An exposed loop phenylalanine, with two prolines just before it, marks this site on clitocypin, a cysteine protease inhibitor from the mushroom Clitocybe nebularis.

Target sequence: LEDGIYRLRAVTTHNPDPGVGGEYATVEGARRPVKAEPNTPPFFEQQIWQVTRNADGQYTIKYQGLNTPFEYGFSYDELEPNAPVIAGDPKEYILQLVPSTADVYIIRAPIQRIGVDVEEGGQQNTLTYKFFPVDGSGGDRPAWRFTREE

Starting 66-residue minibinder: QEYNMETITLEEYKEIIRKARRFVLKEKANGPVSEDSPEKQEFLRLKQFYDDLNASPNQERVKNLQ

Predicted starting complex, target first:
């Protein structure tokens, strides 16, 4: 994945191109959970992310909107299943390309078998860490379509 | 550029964001710009218009422009 500014749409590995609409990774504020919201005003500005590959081939995902005094990114206080993805000091992730796609990635934590999903239970539409099997046996997986903004 | 909150199009809404963000990126790369500079004043006007739009009833109309 090239360094750049992207919008991140929630999809799945079995339905990586669901058509019009969808929900996008949306920053609410410093150290608050990242949400999945429609690509509409007022959320539109809150869905702009700088994706940058480091020397080890892992990525940071940093908010790149209008709130100038801070550097938020995908982050966590503790990395464990069901914990929220928060907008905090950027952490590094593995972006795993979904086969047969050009722009759909699973977002994985590098040291645990944990990926980024959207919560449907408790606090609905919050991005949340979920455990999934290493061997690929689990079927449909949460994934993200990375669309170049500029 | 003059934007009207009551008639703003989705394209203009996106343009405001784009222009304001260019200034944000410029300050991040080059350091703070003086409050008195024309570029900073333009950013402040765009940011204020954006914030006012999103706090107003017009935000609901713009939300439906897709």
């Amino acid at each position: 994945l090239e360094d750049g500014i992207y919008r991140l749409r929630a999809v799945t590995t079995h339905n990586p191109d669901p058509g019009v609409g969808g929900e996008y990774a949306t920053v609410e504020g410093a150290r608050r959970p990242v949400k999945a919201e429609p690509n509409t005003p007022p959320f539109f500005e809150q869905q702009i992310w700088q994706v940058t590959r480091n020397a080890d081939g892992q990525y940071t995902i940093k908010y790149q909107g209008l709130n100038t005094p801070f550097e938020y990114g995908f982050s966590y206080d503790e990395l464990e299943p069901n914990a929220p993805v928060i907008a905090g000091d950027p952490k590094e992730y593995i972006l795993q390309l979904v086969p047969s796609t050009a722009d759909v990635y699973i977002i994985r934590a590098p040291i645990q078998r944990i990926g980024v999903d959207v919560e449907e239970g408790g606090q609905q539409n919050t991005l949340t860490y979920k455990f999934f099997p290493v061997d690929g046996s689990g079927g449909d997986r949460p994934a993200w379509r990375f669309t170049r903004e500029e | 550029q003059e934007y009207n909150m009551e008639t703003i199009t989705l394209e203009e809404y996106k343009e405001i964001i784009r222009k304001a963000r260019r200034f944000v990126l410029k300050e991040k790369a080059n350091g703070p710009v003086s409050e008195d500079s024309p570029e900073k004043q333009e950013f402040l006007r765009l940011k204020q218009f954006y914030d006012d739009l999103n706090a107003s009833p017009n935000q609901e109309r713009v939300k439906n422009l897709q």

All structures and effects here are model predictions, untested by experiment.

The binder's first helix runs from target Pro41 and Phe44 past Ile48 to Gln64 and Leu66, while its second helix meets target Glu45 and Leu66. Each variant mutates the template, meaning the best binder so far.

## Variant 1: Y13W

Y13W is a large predicted loss for binding. Binder Tyr13, in helix 1, rests against target Pro41, and with tryptophan there the binder cannot be placed reliably. Aromatic rings pair well with proline, but the larger indole may not fit.

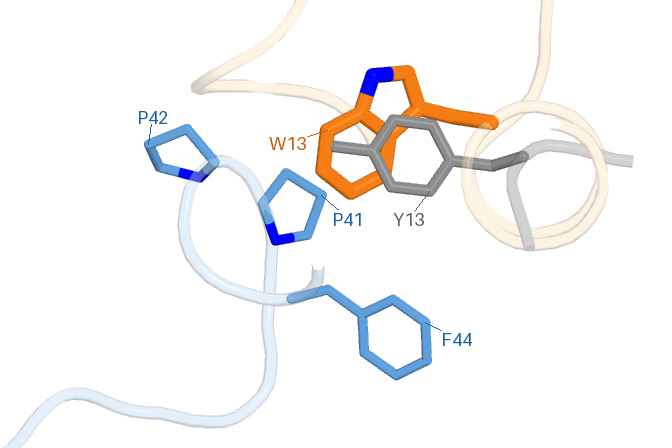
Y13W near target Pro41, Pro42 and Phe44, with the old side chain gray, the new one orange and target residues blue. Only one of the repeated predictions is pictured each time, with dashes for its possible hydrogen bonds; some don't hold up in repeat predictions, and the text doesn't count them.

## Variant 2: Y13E/I17V/K28E/K47E

When introduced into this binder, Y13E/I17V/K28E/K47E is predicted to impair binding severely. No dependable complex emerges. Binder Lys28 loses the charge that pairs with target Glu71, and side chains touching target Pro41, Phe44 and Leu66 also change, so no single mutation can be blamed.

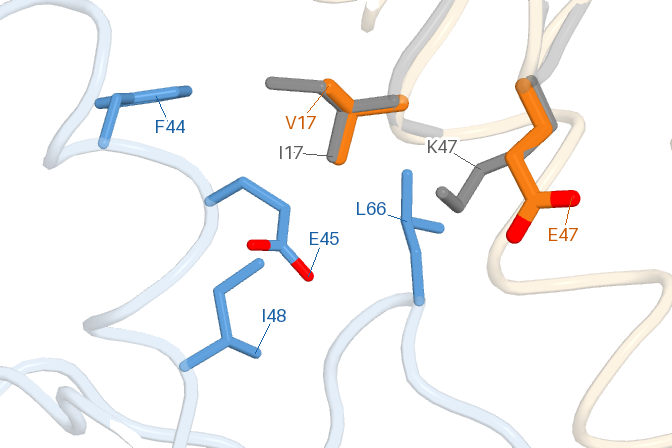
I17V and K47E overlaid on the template's pose, with target Phe44, Glu45, Ile48 and Leu66.

## Variant 3: A20M

The A20M variant is expected to bind the target worse. Binder Ala20, in helix 1, sits against target Leu66, and methionine leaves the docking uncertain. Although hydrophobic, it probably needs more room than alanine's methyl group occupies.

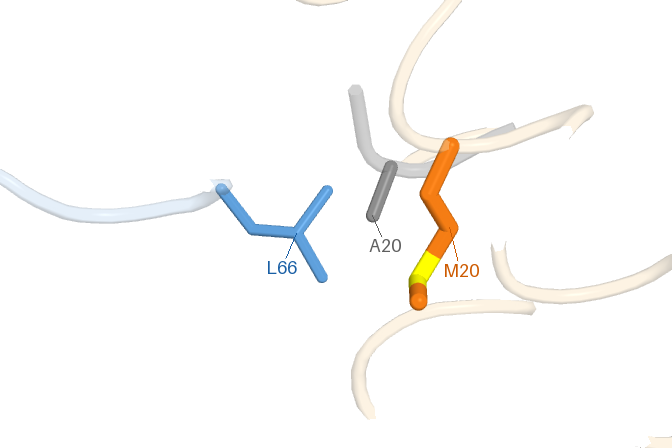
A20M beside target Leu66.

## Variant 4: R21L

R21L is worth a look, because it greatly improves predicted binding. In helix 1, binder Arg21 touches target Ile48 and forms a salt bridge with Glu150; leucine keeps only the packing. Elsewhere, binder Arg22 and Leu25 gain contacts with target Glu150 and Ile5, respectively, and binder Lys47 hydrogen-bonds to target Asn67. A compact nonpolar side chain appears to suit this patch well enough to outweigh the lost charge pair. This variant becomes the template.

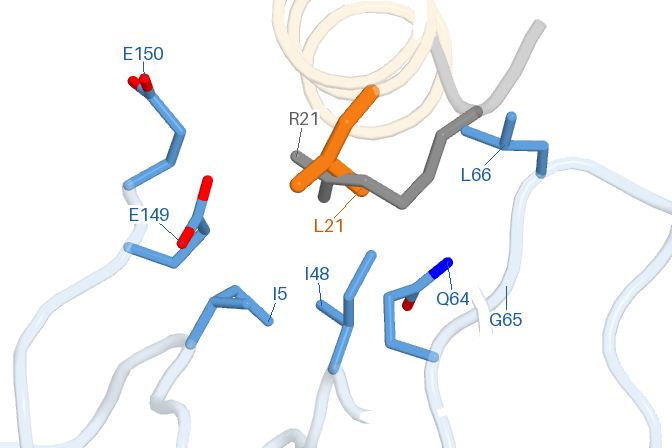
R21L among target Ile5, Ile48, Leu66 and Glu150.

## Variant 5: K14R

Predicted affinity for the K14R variant stays about the same. Either helix 1 side chain lies against target Phe44. Arginine adds a hydrogen bond to the backbone of target Asn39, perhaps offset by the loss of the one between binder Lys47 and target Asn67. The template keeps lysine.

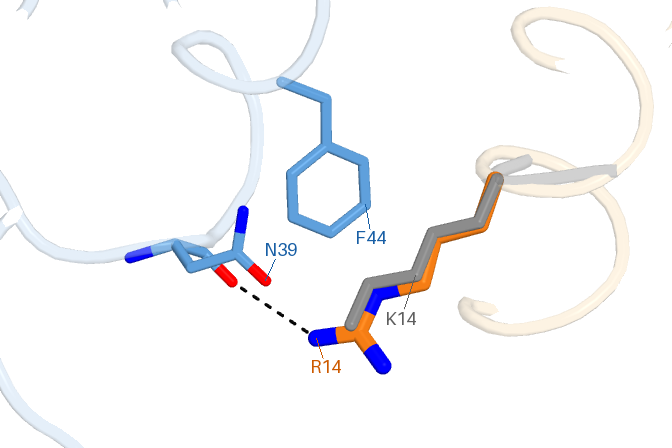
K14R with target Asn39 and Phe44.

## Variant 6: I17M/K28T/K47T/L65W

With I17M/K28T/K47T/L65W, the modelled complex forms far less readily. Its geometry is unresolved. In the template, binder Lys28 hydrogen-bonds to target Gln50 and Gln64, and Lys47 to target Asn67. Threonines may be too short for these bonds, though the changes facing target Phe44 and Pro41 could matter as much.

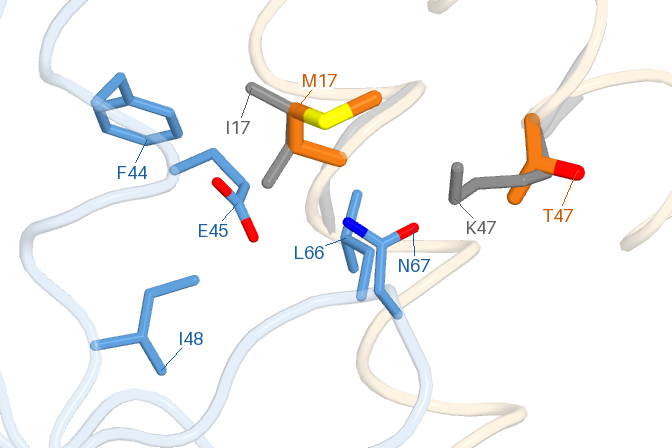
I17M and K47T overlaid on the template's pose, with target Phe44, Leu66 and Asn67.

## Variant 7: L21N

L21N is a major loss for computed binding. The binder shifts, and its residue 21 leaves target Ile48 for Pro69. Binder Arg22 and Tyr50 lose their packing against target Glu150 and Leu66, and binder Lys47 loses its hydrogen bond. Asparagine is close to leucine in size, so polarity is the likely problem.

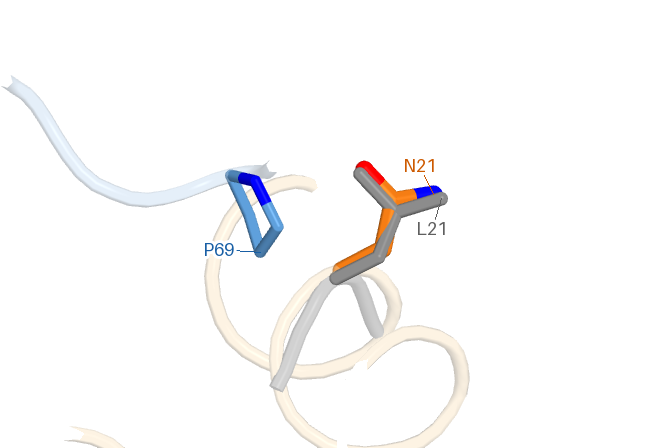
L21N near target Pro69, with the old binder overlaid on the new pose.

## Variant 8: A20K

Placed in the template, A20K sharply impairs predicted binding. The contact between binder Ala20 and target Leu66 gives way to an uncertain arrangement. As with methionine, length may be the obstacle, here with a charge added beside a hydrophobic residue.

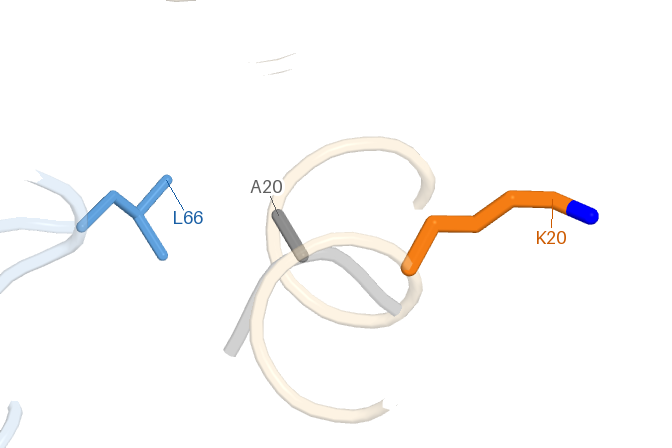
A20K overlaid on the template's pose, beside target Leu66.

## Variant 9: R18W

The R18W variant binds the target worse in the model. Binder Arg18, in helix 1, trades its salt bridge with target Glu149 for tryptophan packing against Ile48 and Glu149. Binder Tyr13 and Tyr50 gain hydrogen bonds to target Glu45, while binder Arg22 loses its packing with target Glu150. Positive charge seems more useful here than extra nonpolar surface.

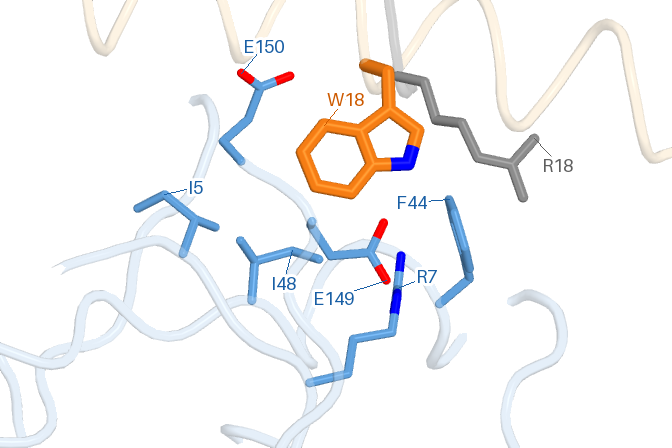
R18W with target Ile48, Glu149 and Glu150.

## Variant 10: I17F/L21R/K28R/K47R

I17F/L21R/K28R/K47R merits attention because it greatly weakens predicted binding. The binder has no trustworthy placement. Restoring arginine beside target Ile48 plausibly undoes the earlier gain, but a ring facing target Phe44 and two bulkier hydrogen-bond donors arrive with it.

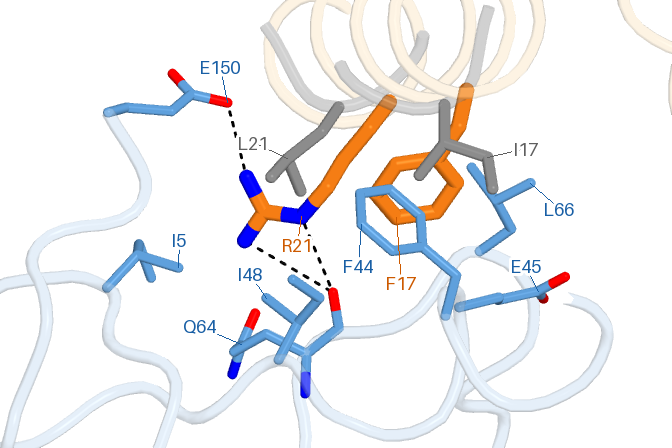
L21R and I17F with target Phe44, Glu45, Ile48 and Leu66.

## Variant 11: A20F/L25N/Y50I/L65R

Predicted affinity for A20F/L25N/Y50I/L65R drops steeply. No clear binding mode remains. Binder Ala20 and Tyr50 both touch target Leu66 in the template, while Leu25 reaches target Ile5 and Leu65 reaches target Pro41. Crowding and lost hydrophobic contact could both contribute.

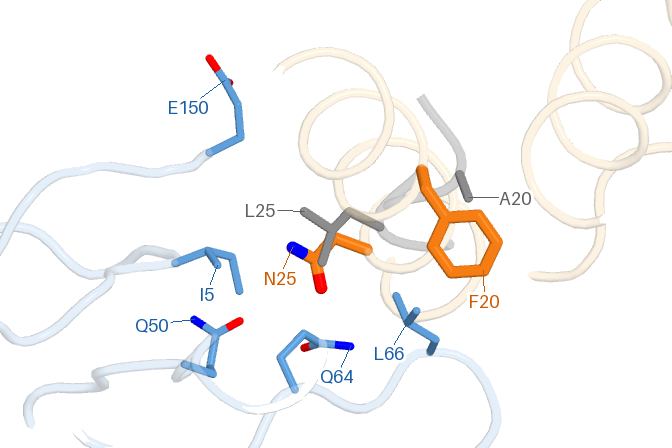
L25N and A20F with target Ile5, Gln64, Leu66 and Glu150.

## Variant 12: Y13L

With Y13L, the complex is expected to form much less readily. Replacing the binder's ring against target Pro41 leaves the docking in doubt. Since tryptophan also fares badly, hydrophobicity alone seems insufficient, and tyrosine's shape or hydroxyl may be needed.

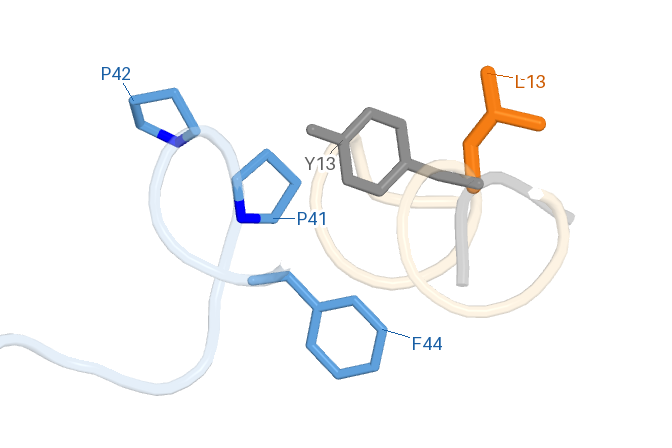
Y13L overlaid on the template's pose, with target Pro41, Pro42 and Phe44.

## Variant 13: I17K

I17K is a heavy predicted loss for binding. Binder Ile17, in helix 1, nestles among target Phe44, Glu45 and Leu66, whereas the lysine variant finds no settled position. Burying a long, charged side chain probably costs more than the nearby glutamate could repay.

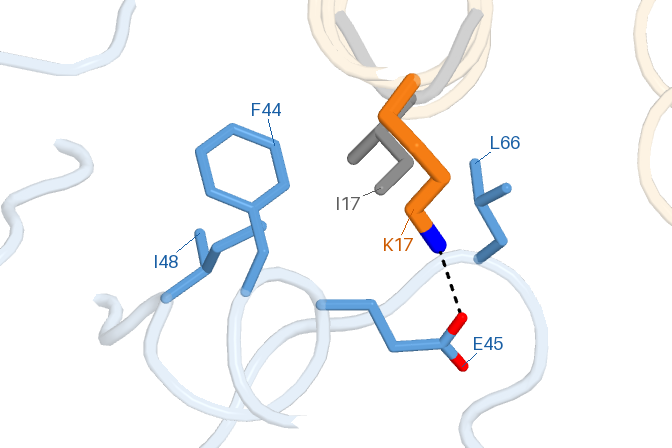
I17K among target Phe44, Glu45, Ile48 and Leu66.

## Variant 14: I17R/R18P/R22L/F43I

Introduced together, I17R/R18P/R22L/F43I strongly impairs modelled binding. No reliable structure of the complex results. The mutations remove the arginines paired with target Glu149 and Glu150, put a charge near target Phe44 and add a proline that may distort helix 1. Binder Phe43, in helix 2, has no consistent target contact to lose. Their effects cannot be separated.

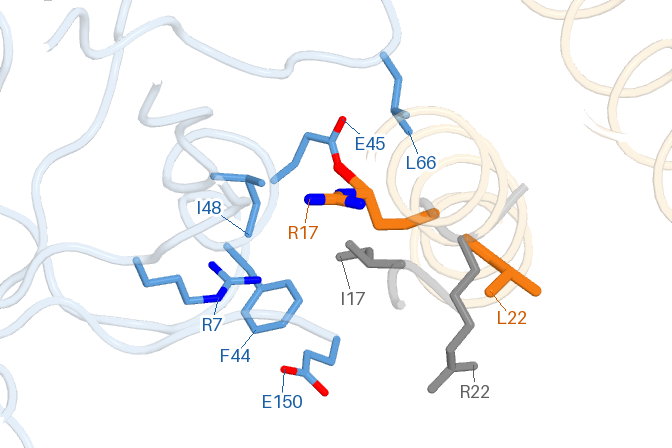
I17R and R22L with target Phe44, Glu45, Leu66 and Glu150.

## Variant 15: L21R/L25A/K28R/K47R

The L21R/L25A/K28R/K47R variant is predicted to bind far worse. Its placement is uncertain. The binder gives up the leucines covering target Ile48 and Ile5, a plausible cause, though its hydrogen-bonding Lys28 and Lys47 change too.

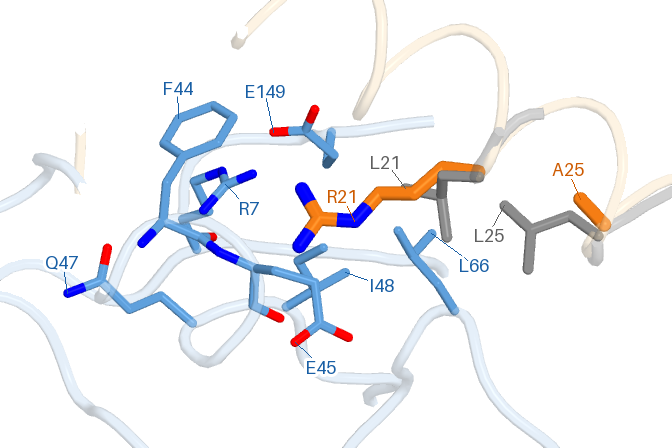
L21R and L25A overlaid on the template's pose, with target Ile48, Leu66 and Glu149.

## Variant 16: V62S

V62S deserves a look, because it sharply reduces computed binding. Binder Val62, in helix 3, touches target Pro41, and serine does not hold that contact. Binder Lys14 gains a hydrogen bond to the backbone of target Asn39, but binder Arg22 loses its packing with target Glu150. The proline apparently needs a nonpolar partner here.

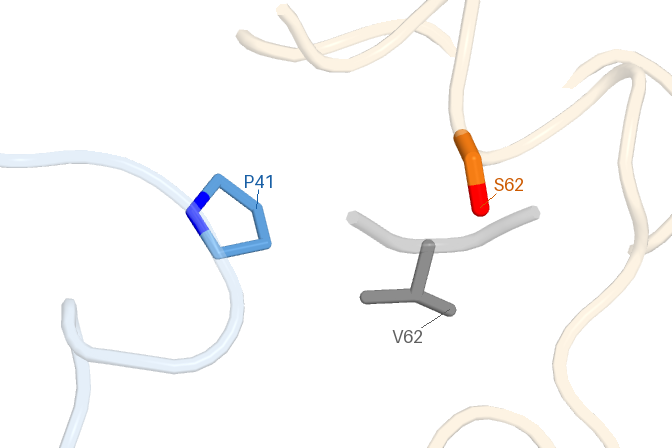
V62S beside target Pro41.

## Variant 17: V62W

Predicted affinity for the V62W variant goes down. Tryptophan touches target Pro41 just as valine does, so the contacts do not explain the decline. Keeping nonpolar cover may be why it costs less than serine.

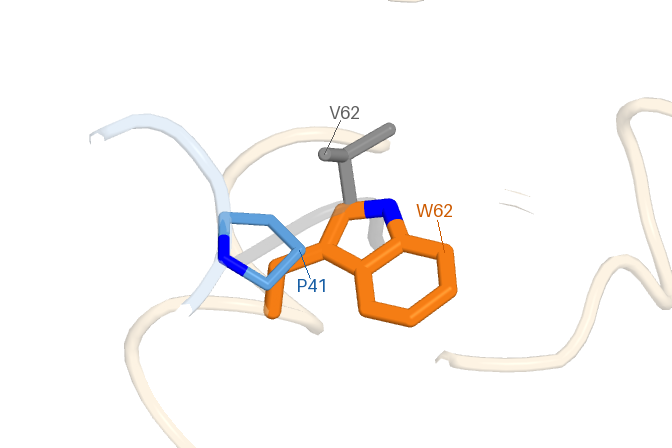
V62W beside target Pro41.

## Variant 18: K14Q/I17Y/E60P/V62F

With K14Q/I17Y/E60P/V62F, the computed complex forms far less readily. The model cannot position the binder with confidence. Both Lys14 and Ile17 of the binder normally meet target Phe44, and Val62 meets target Pro41. The new rings may crowd these spots, or proline may disturb helix 3, although binder Glu60 makes no lasting target contact.

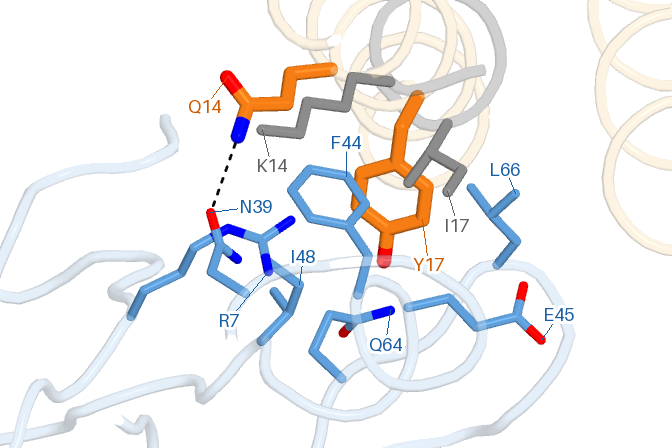
I17Y and K14Q with target Asn39, Phe44, Glu45 and Leu66.

## Variant 19: I17V/D51Q/Q59W/L65Q

I17V/D51Q/Q59W/L65Q is a predicted gain for binding. In helix 3, binder Trp59 lies against target Pro41 and Pro42, where glutamine has no stable contact, while binder Gln65 gives up leucine's hold on Pro41. Binder Val17 keeps target Phe44 and Glu45 but not Leu66, and binder Gln51, in helix 2, only grazes target Asn67.

Elsewhere, binder Tyr13 gains a hydrogen bond to target Glu45, Lys14 reaches target Asn39, and Leu10 moves from target Pro41 to Thr40. Binder Ala20 and Lys47 lose contact with target Leu66. An indole over two prolines is an attractive explanation, but no variant isolates it. All four mutations are carried forward.

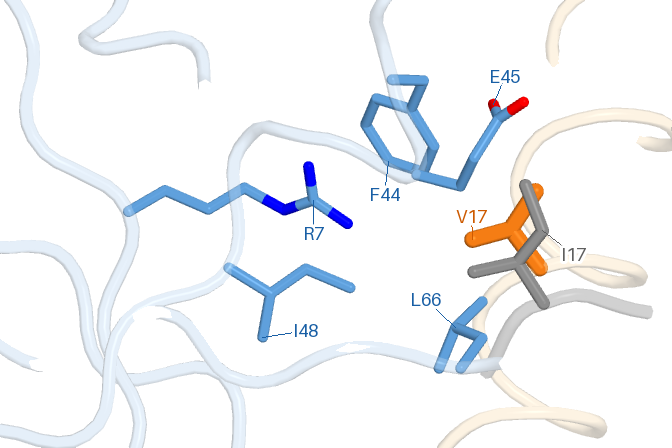
I17V with target Phe44, Glu45, Ile48 and Leu66.

## The final design

The best design is I17V/R21L/D51Q/Q59W/L65Q, predicted to bind far better than the starting binder, with a confidently modelled interface.

Final sequence: QEYNMETITLEEYKEIVRKALRFVLKEKANGPVSEDSPEKQEFLRLKQFYQDLNASPNWERVKNQQ

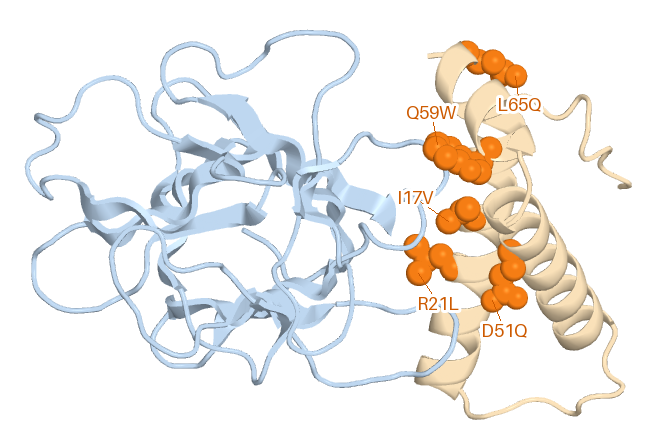
The whole final complex, with the target pale blue, the binder pale orange and side chains that differ from the start as orange spheres.

The predictions favor a compact hydrophobic stripe along binder helix 1. Leu21 against target Ile48 has the clearest support, outperforming both arginine and asparagine. Beside it, the favored designs carry isoleucine or valine at binder position 17 against target Phe44, a small alanine at 20, and Leu25 against target Ile5. Around target Pro41, they favor binder Tyr13 and a modest nonpolar residue such as Val62, with Trp59 supported only as part of a group.

At the edges, the predictions favor positive charge toward target Glu149 and Glu150, supplied by binder Arg18 and Arg22. Binder Lys28 and Lys47 provide hydrogen bonds, though neither is tested alone, and position 14 accepts lysine or arginine. The changes to avoid are polar residues at binder positions 21 and 62, charge at 17, long side chains at 20, tryptophan at 18 or 62, and replacement of Tyr13.